The target was a putative quinol monooxygenase.

Target sequence: MITLLAVLKAKPGQTDALRKVLQGLLLPTRQEPGNLDYALFQLRDAPDTFYMRESWRDQQALDEHIDQPYFQAFIGEMDSLLSLIHISEPTRLTDI

Starting minibinder sequence: MIVLVEQDGRTYRFEVEDNFIILDYGGEEFIYLDEETSLIINDPEALEELLHKIIDEVIEIAQ

Modelled complex:
């Protein structure tokens, strides 16, 4: 299982456009057999900031998602909508 | 409306409306964005399950 956090920040004046585009990813992504979770959040007091929490069955599932035409359309819009995107795999803290 | 949810010994405060759900966490307000929220809000058991899931997701974001 692969778990991701995407942090996305809209360019000035692009918050509404980014929100609509990100919301448009939700249903198609959740219909992919390899998607286990896909949850979108926005900060109320910093509305240009969005978080996408993602869980995928394996790397193949994630690679198939990236190849989807609707996701490639989003990739083609990123330069016009985003000032920042950061994708990380959350690190589990282990008590020793 | 204001909804209080108990999880793992802590009480979480939600603002739940027809079109949005907001969680207060760590001094910030997280808006849960899902077009299907309006269908879930009218089912108390489904809503409770969703609110617990939102808590888990926001905790992971804030870490």
């Amino acid at each position: 299982m692969i778990t991701l956090l995407a942090v996305l920040k809209a360019k000035p004046g692009q918050t509404d456009a980014l929100r609509k585009v990100l919301q448009g990813l939700l249903l198609p992504t959740r219909q992919e057999p390899g998607n286990l979770d896909y949850a979108l959040f926005q900060l109320r007091d910093a509305p240009d900031t969005f978080y996408m929490r993602e869980s995928w069955r394996d790397q193949q599932a994630l690679d198939e998602h990236i190849d989807q035409p609707y996701f490639q359309a989003f990739i083609g819009e990123m330069d016009s909508l985003l000032s920042l995107i950061h994708i990380s795999e959350p690190t589990r803290l282990t008590d020793i | 409306m204001i909804v209080l949810v108990e999880q793992d010994g802590r009480t979480y405060r939600f603002e739940v409306e027809d079109n949005f759900i907001i969680l207060d966490y760590g001094g910030e307000e997280f808006i849960y964005l899902d077009e299907e929220t309006s269908l879930i809000i009218n089912d108390p058991e489904a809503l409770e399950e969703l609110l617990h899931k939102i808590i888990d997701e926001v905790i992971e974001i804030a870490q």

Every structure and binding effect here was inferred by computation rather than observed.

## Design 1

We began with two mutations in the binder's helix: lysine 53 to valine and valine 58 to isoleucine. The lysine had formed a salt bridge with target Asp37, and the valine had rested against target Phe41.

According to the structural model, the pair decreased binding, so we stayed with the starting design. Ile58 still reached Phe41, but Val53 made no steady contact, so the lost salt bridge was a likely cost.

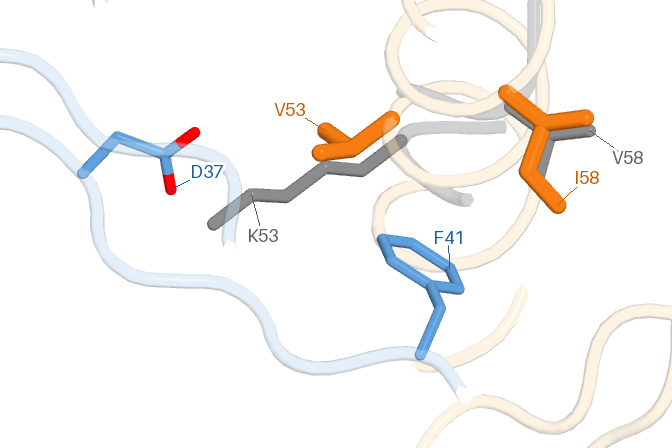
Valine 58 to isoleucine and lysine 53 to valine, with old side chains gray, new ones orange, and target Asp37 and Phe41 blue. The close-ups each come from a single predicted structure, whose polar contacts are dashed; the description keeps to bonds found in a majority of the models.

## Design 2

Next came glutamate 15 to glutamine, glutamate 29 to leucine and glutamate 57 to alanine. The first two, on strands, had paired with target Arg44. The third, on the helix, had touched target Phe41 and paired with Arg53.

Taken together, these were predicted to disfavor binding strongly and were dropped. The binder could no longer be placed reliably, perhaps because three salt bridges went at once.

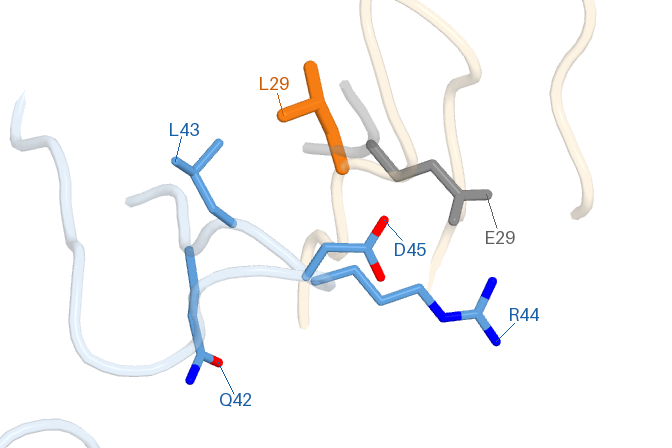
Glutamate 29 to leucine, overlaid on the earlier pose, with target Gln42, Leu43, Arg44 and Asp45.

## Design 3

On the binder's fourth strand, we had glutamate 29 to proline and phenylalanine 30 to alanine. The glutamate had shared a backbone hydrogen bond with target Arg44, and the ring had touched target Leu43 and Tyr51.

The pair made predicted binding far weaker and was discarded. No trustworthy arrangement emerged. Proline lacks a backbone NH and probably disrupted strand pairing, while alanine offered little packing.

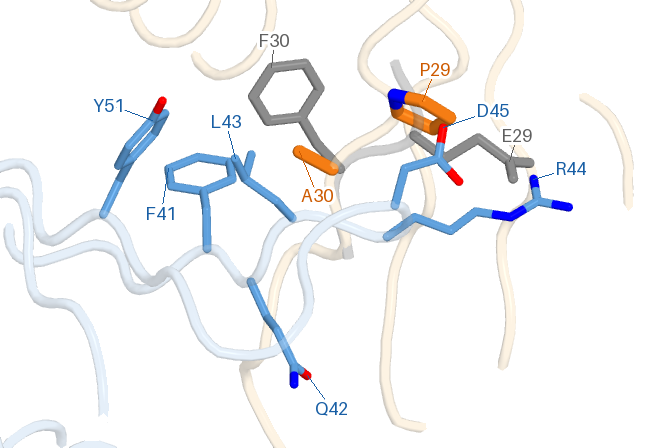
Glutamate 29 to proline and phenylalanine 30 to alanine, with target Leu43, Arg44 and Tyr51.

## Design 4

Now consider phenylalanine 20 to arginine, on the third strand, and glutamate 35 to proline, in a loop. The phenylalanine had no lasting contact, and the glutamate had grazed target Gln23.

In the model, these increased binding, giving us a new best design so far. Binder Pro35 settled against target Leu27 and may also have stiffened the loop. Binder Arg20 sat near the similarly charged target Arg44, though neither mutation was tested alone.

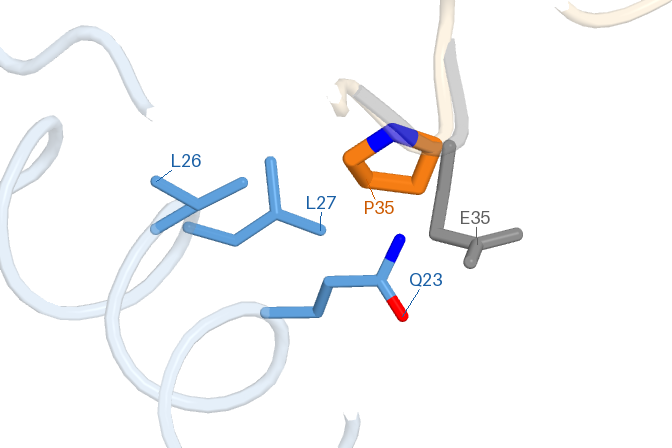
Glutamate 35 to proline, with target Gln23, Leu26 and Leu27.

## Design 5

This design combined tyrosine 32 to phenylalanine, leucine 33 to tryptophan and glutamate 57 to glutamine. On the target, the tyrosine had touched Phe41, and the leucine Arg19, Leu40, Gln42 and Phe50. The glutamate had paired with Arg53 while lying near acidic Asp37.

As a group, they appeared to favor binding in the model, and all were carried forward. Phe32 added target Ala39. Trp33 kept a backbone bond to target Leu40, reached Gln23 and hydrogen-bonded to Gln42. Gln57 hydrogen-bonded to Asp37, plausibly relieving repulsion, while binder Glu60 took over the Arg53 salt bridge. Binder Glu36 also paired with target Arg30, although some packing elsewhere was lost.

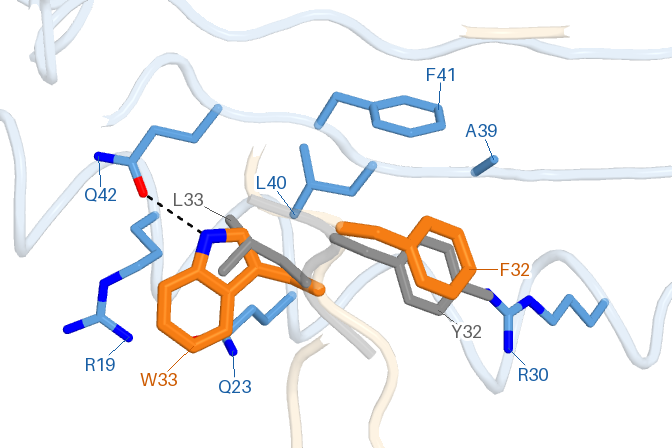
Leucine 33 to tryptophan and tyrosine 32 to phenylalanine, with target Arg19, Gln23, Ala39, Leu40, Phe41 and Gln42.

## Design 6

Then came aspartate 24 to proline, on the third strand, and histidine 52 to asparagine, on the helix. Neither original residue had engaged the target steadily.

The pair made predicted binding essentially no different and was not kept. The replacements stayed out of contact too, which probably explained it.

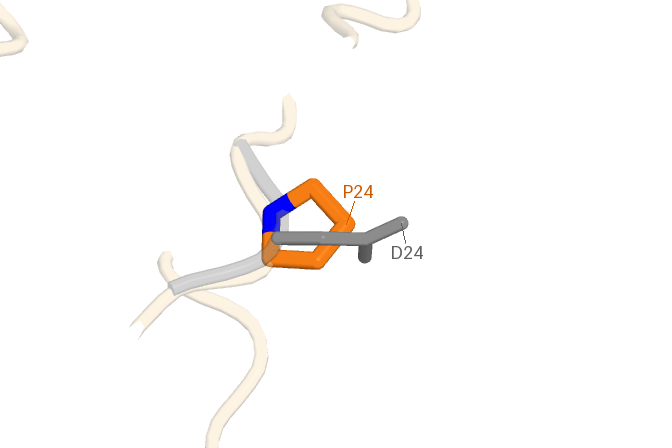
Aspartate 24 to proline, with no target residue near enough to draw.

## Design 7

What about reversing charges, with glutamate 28 to lysine and glutamate 49 to arginine? The first had brushed target Leu43 from the fourth strand, and the second had no stable contact.

The model left binding about unchanged, and we moved on without them. Lys28 only skimmed target Leu43 and Asp45, and Arg49 found no partner, so both seemed peripheral.

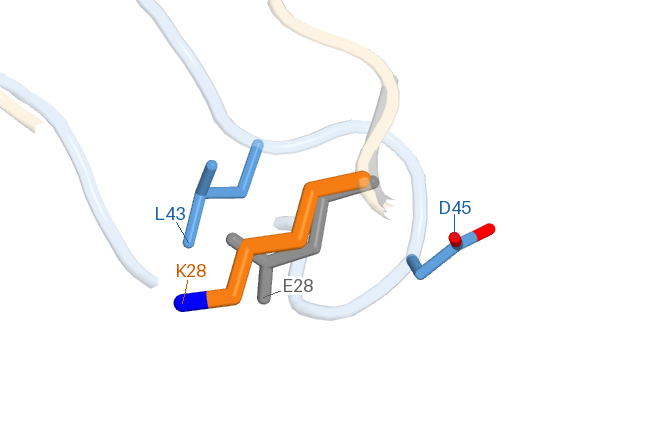
Glutamate 28 to lysine, with target Leu43 and Asp45.

## Design 8

Here the fourth strand received isoleucine 31 to methionine and aspartate 34 to serine. The isoleucine had lain against target Gln42 and Arg44, and the aspartate had paired with target Arg30.

Together, they were expected to disfavor binding and were set aside. Met31 preserved the contacts, but Ser34 merely grazed target Leu26 and Arg30. The missing charge or methionine's flexibility could have been responsible.

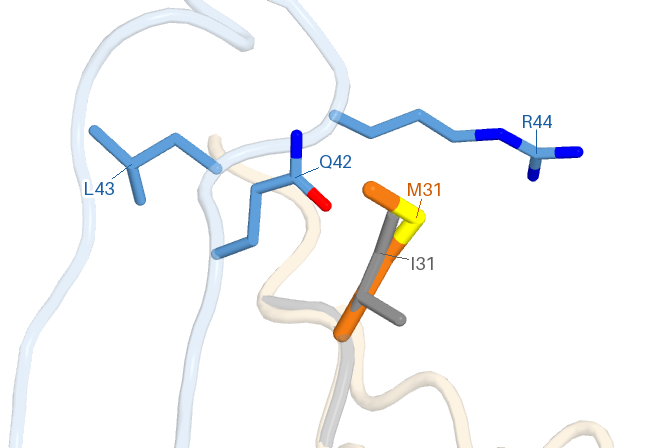
Isoleucine 31 to methionine, with target Gln42, Leu43 and Arg44.

## Design 9

Aspartate 34 to serine returned, now with phenylalanine 32 to valine. The aspartate had held target Arg30, and the ring had covered target Ala39 and Phe41.

These made computed binding weaker, so neither stayed. Val32 reached only Phe41, and Ser34 had no steady partner. Two setbacks sharing that serine suggested, without proving, that the Arg30 bridge mattered.

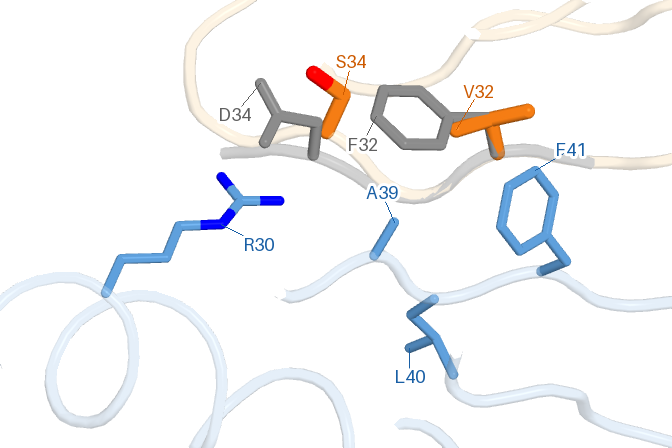
Phenylalanine 32 to valine and aspartate 34 to serine, with target Arg30, Ala39, Leu40 and Phe41.

## Design 10

We next saw arginine 20 to isoleucine, tryptophan 33 to phenylalanine and glutamate 60 to valine. On the target side, the arginine had neighbored Arg44, the tryptophan had bonded to Gln42, and the glutamate had met Arg53 and Pro90.

By the model's account, binding decreased, and the trio was dropped. Ile20 made no steady contact. Phe33 and Val60 still packed, but without the Gln42 hydrogen bond or Arg53 bridge, and binder Glu36 lost its bridge too. Those polar losses probably outweighed packing gained elsewhere.

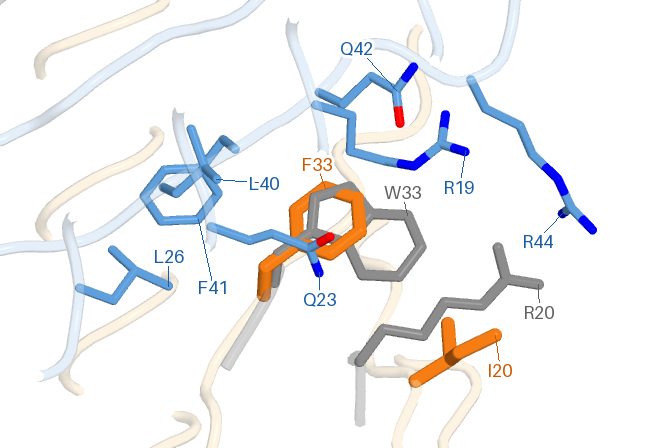
Tryptophan 33 to phenylalanine and arginine 20 to isoleucine, with target Arg19, Gln23, Leu40, Gln42 and Arg44.

## Design 11

Take arginine 10 to glutamate, on the second strand, and glutamate 48 to arginine, on the helix. Neither position had a regular target partner.

The pair appeared roughly neutral for predicted binding and was not retained. Both new residues stayed off the interface, where charge presumably mattered little.

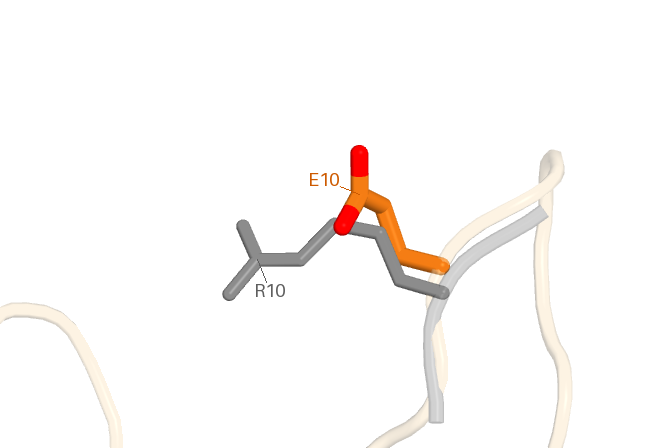
Arginine 10 to glutamate, with no target residue within drawing range.

## Design 12

This one carried glutamate 28 to leucine, phenylalanine 32 to glutamate and glutamine 57 to methionine. The originals had, respectively, brushed the target's Leu43, covered its Ala39 and Phe41, and hydrogen-bonded to its Asp37.

They made modelled binding much weaker and were discarded. Yet Leu28 packed against Leu43, Glu32 paired with target Arg30, and Met57 packed broadly. Those contacts apparently could not replace an aromatic ring on a hydrophobic patch and a hydrogen bond.

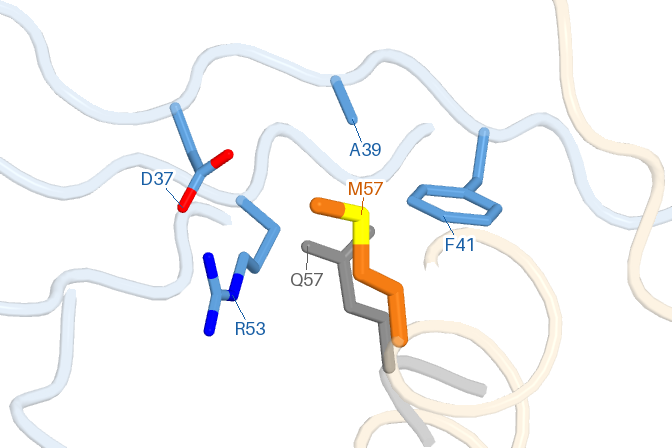
Glutamine 57 to methionine, with target Asp37, Ala39, Phe41 and Arg53.

## Design 13

Next were isoleucine 22 to leucine, on the third strand, and glutamate 36 to tryptophan, in the loop. The isoleucine had scarcely reached target Arg44, while the glutamate had met target Leu27 and Arg30.

According to the model, binding was largely unaffected, and the best design so far stood. Leu22 leaned on Arg44, and Trp36 on Leu27 and Arg30, so extra packing may have offset the lost salt bridge.

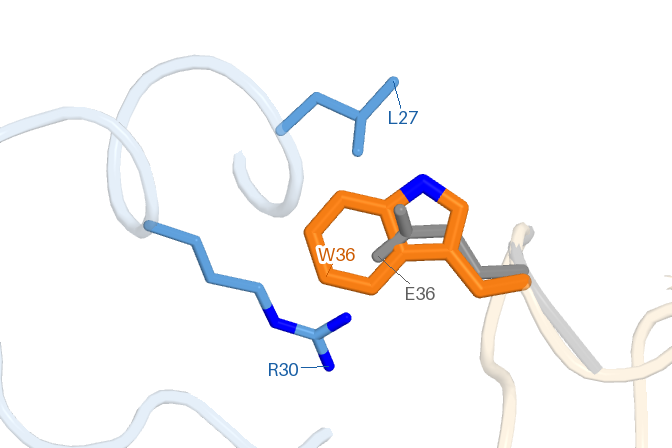
Glutamate 36 to tryptophan, with target Leu27 and Arg30.

## Design 14

Now picture glutamate 29 to asparagine, glutamine 57 to glycine and glutamate 60 to leucine. The glutamates had paired with target Arg44 and Arg53, and the glutamine had contacted target Asp37, Phe41 and Arg53.

Collectively, these were predicted to disfavor binding and were left behind. Asn29 kept its backbone bond and Leu60 still packed, but both bridges vanished, as did binder Lys53's. Gly57 made almost no contact and may have loosened the helix.

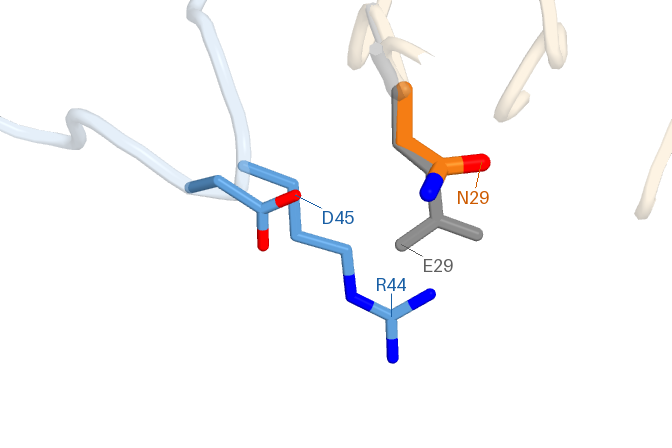
Glutamate 29 to asparagine, with target Arg44 and Asp45.

## Design 15

We then had isoleucine 22 to aspartate, lysine 53 to valine and glutamine 57 to glutamate. The isoleucine had grazed target Arg44, and the other two had both engaged target Asp37.

The set made predicted binding far weaker and was rejected. Asp22 stayed marginal and Val53 lost contact. Glu57 paired with target Arg53, but Asp37 now faced a like charge without its lysine partner, a plausible penalty.

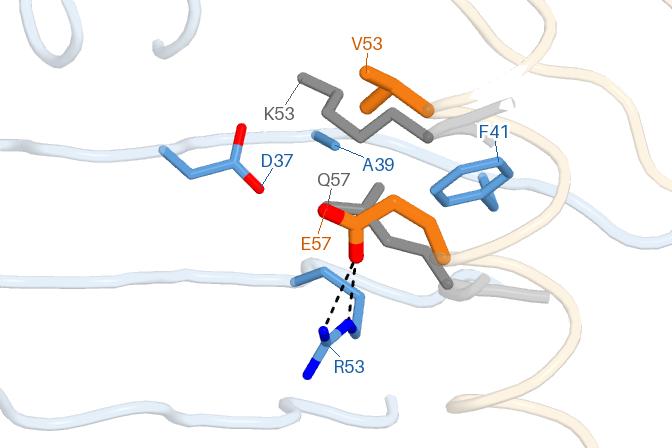
Glutamine 57 to glutamate and lysine 53 to valine, with target Asp37, Ala39, Phe41 and Arg53.

## Design 16

Two helix neighbors changed here: glutamine 57 to aspartate and valine 58 to arginine. Both had touched target Phe41, and the glutamine had bonded to target Asp37.

In the model, the pair decreased binding sharply, and neither was kept. Asp57 paired with target Arg53 but put negative charge beside Asp37, while Arg58 left Phe41. Repulsion and lost hydrophobic contact may both have contributed.

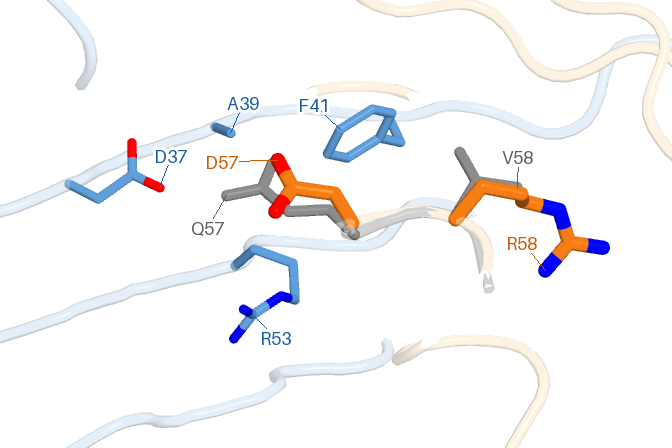
Glutamine 57 to aspartate and valine 58 to arginine, with target Asp37, Ala39, Phe41 and Arg53.

## Design 17

How about tryptophan 33 to tyrosine with glutamate 60 to arginine? Recall that the tryptophan had hydrogen-bonded to target Gln42, and the glutamate had paired with target Arg53.

Jointly, they appeared to disfavor computed binding and were dropped. Tyr33 preserved the hydrogen bond, but Arg60 approached target Arg53 and Arg92, which probably repelled it. Binder Glu36 also lost its salt bridge.

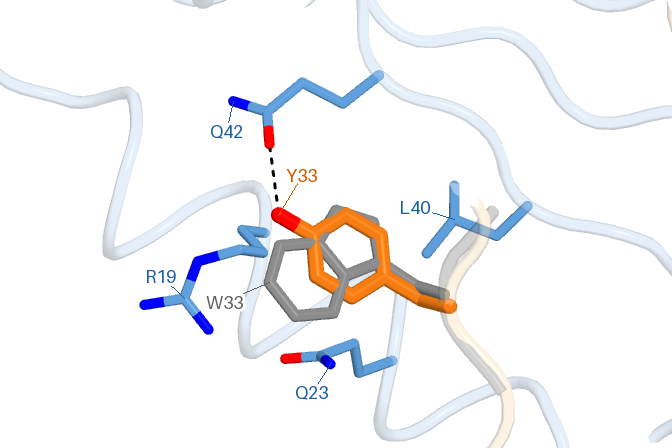
Tryptophan 33 to tyrosine, with target Arg19, Gln23, Leu40 and Gln42.

## Design 18

The next mutations were phenylalanine 30 to leucine and isoleucine 61 to methionine. The ring had rested on target Leu43, and the helix's isoleucine on target Leu5, Phe41 and Tyr51.

They made expected binding much weaker and were not adopted. Those contacts all survived, and Leu30 even added Phe41, so the contacts did not explain the drop.

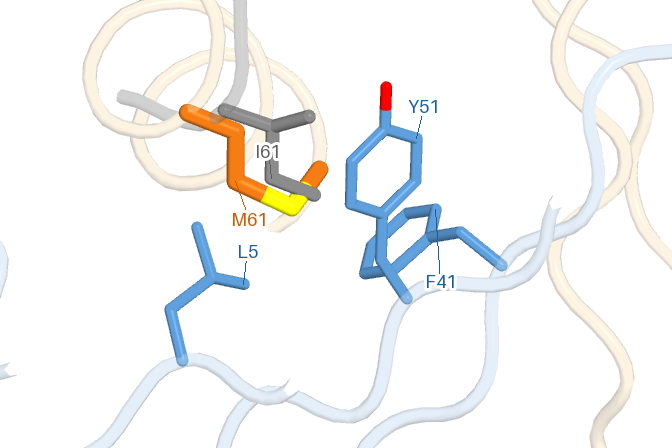
Isoleucine 61 to methionine, with target Leu5, Phe41 and Tyr51.

## Design 19

Consider glutamate 29 to glycine and threonine 37 to isoleucine. The glutamate had held target Arg44 by backbone and side chain, while lying near acidic target Asp45. The threonine, in the loop, had no steady contact.

According to the structural model, the pair increased binding, and both were kept. Gly29 retained the backbone bond, binder Asp24 took over the Arg44 bridge, and binder Arg20 no longer sat near that positive charge. Relief of repulsion was a plausible reason, though Ile37, still without a target partner, might have helped indirectly.

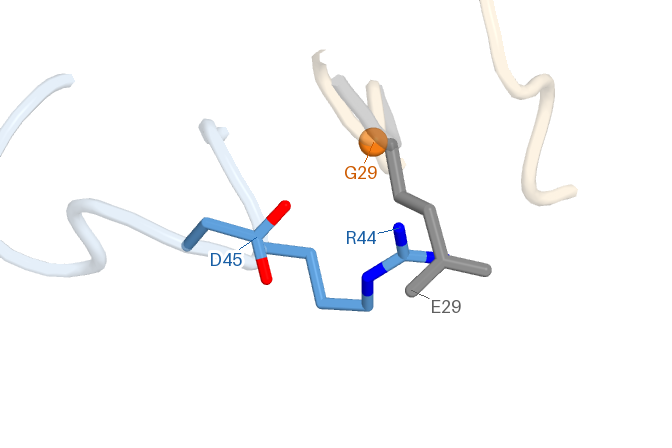
Glutamate 29 to glycine, with target Arg44 and Asp45.

## What the target wanted

Design 19 was the best overall, predicted to bind far better than the start. It accumulated the mutations of designs 4, 5 and 19.

Final sequence: MIVLVEQDGRTYRFEVEDNRIILDYGGEGFIFWDPEISLIINDPEALEELLHKIIDQVIEIAQ

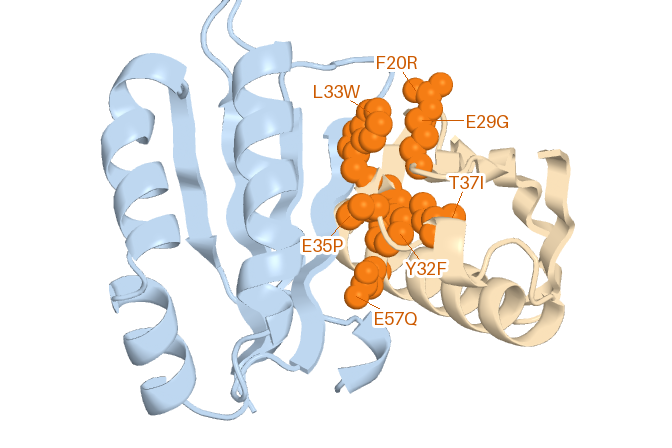
The final complex, with the target pale blue, the binder pale orange, and side chains differing from the start as orange spheres.

So what should you take away? Mutations always came in groups, so single-position preferences remained inferences. The predictions favored a binder strand whose backbone at 29, 31 and 33 paired with target Arg44, Gln42 and Leu40. Glycine sufficed at 29, followed by phenylalanine at 30, isoleucine at 31, phenylalanine at 32 and tryptophan at 33. They also favored branched hydrophobic residues at binder positions 58 and 61 against target Phe41, and proline at 35 against target Leu27.

Around that core, they favored complementary polar groups: binder Lys53 and neutral Gln57 for target Asp37, and acids at binder position 24 for target Arg44, 34 for Arg30, and 60 for Arg53. Binder position 36 tolerated glutamate or tryptophan.

The predictions argued against proline in the pairing strand, smaller or charged replacements in the hydrophobic core, and like charges facing target Asp37 or Arg53. Reversing charges away from the interface did little.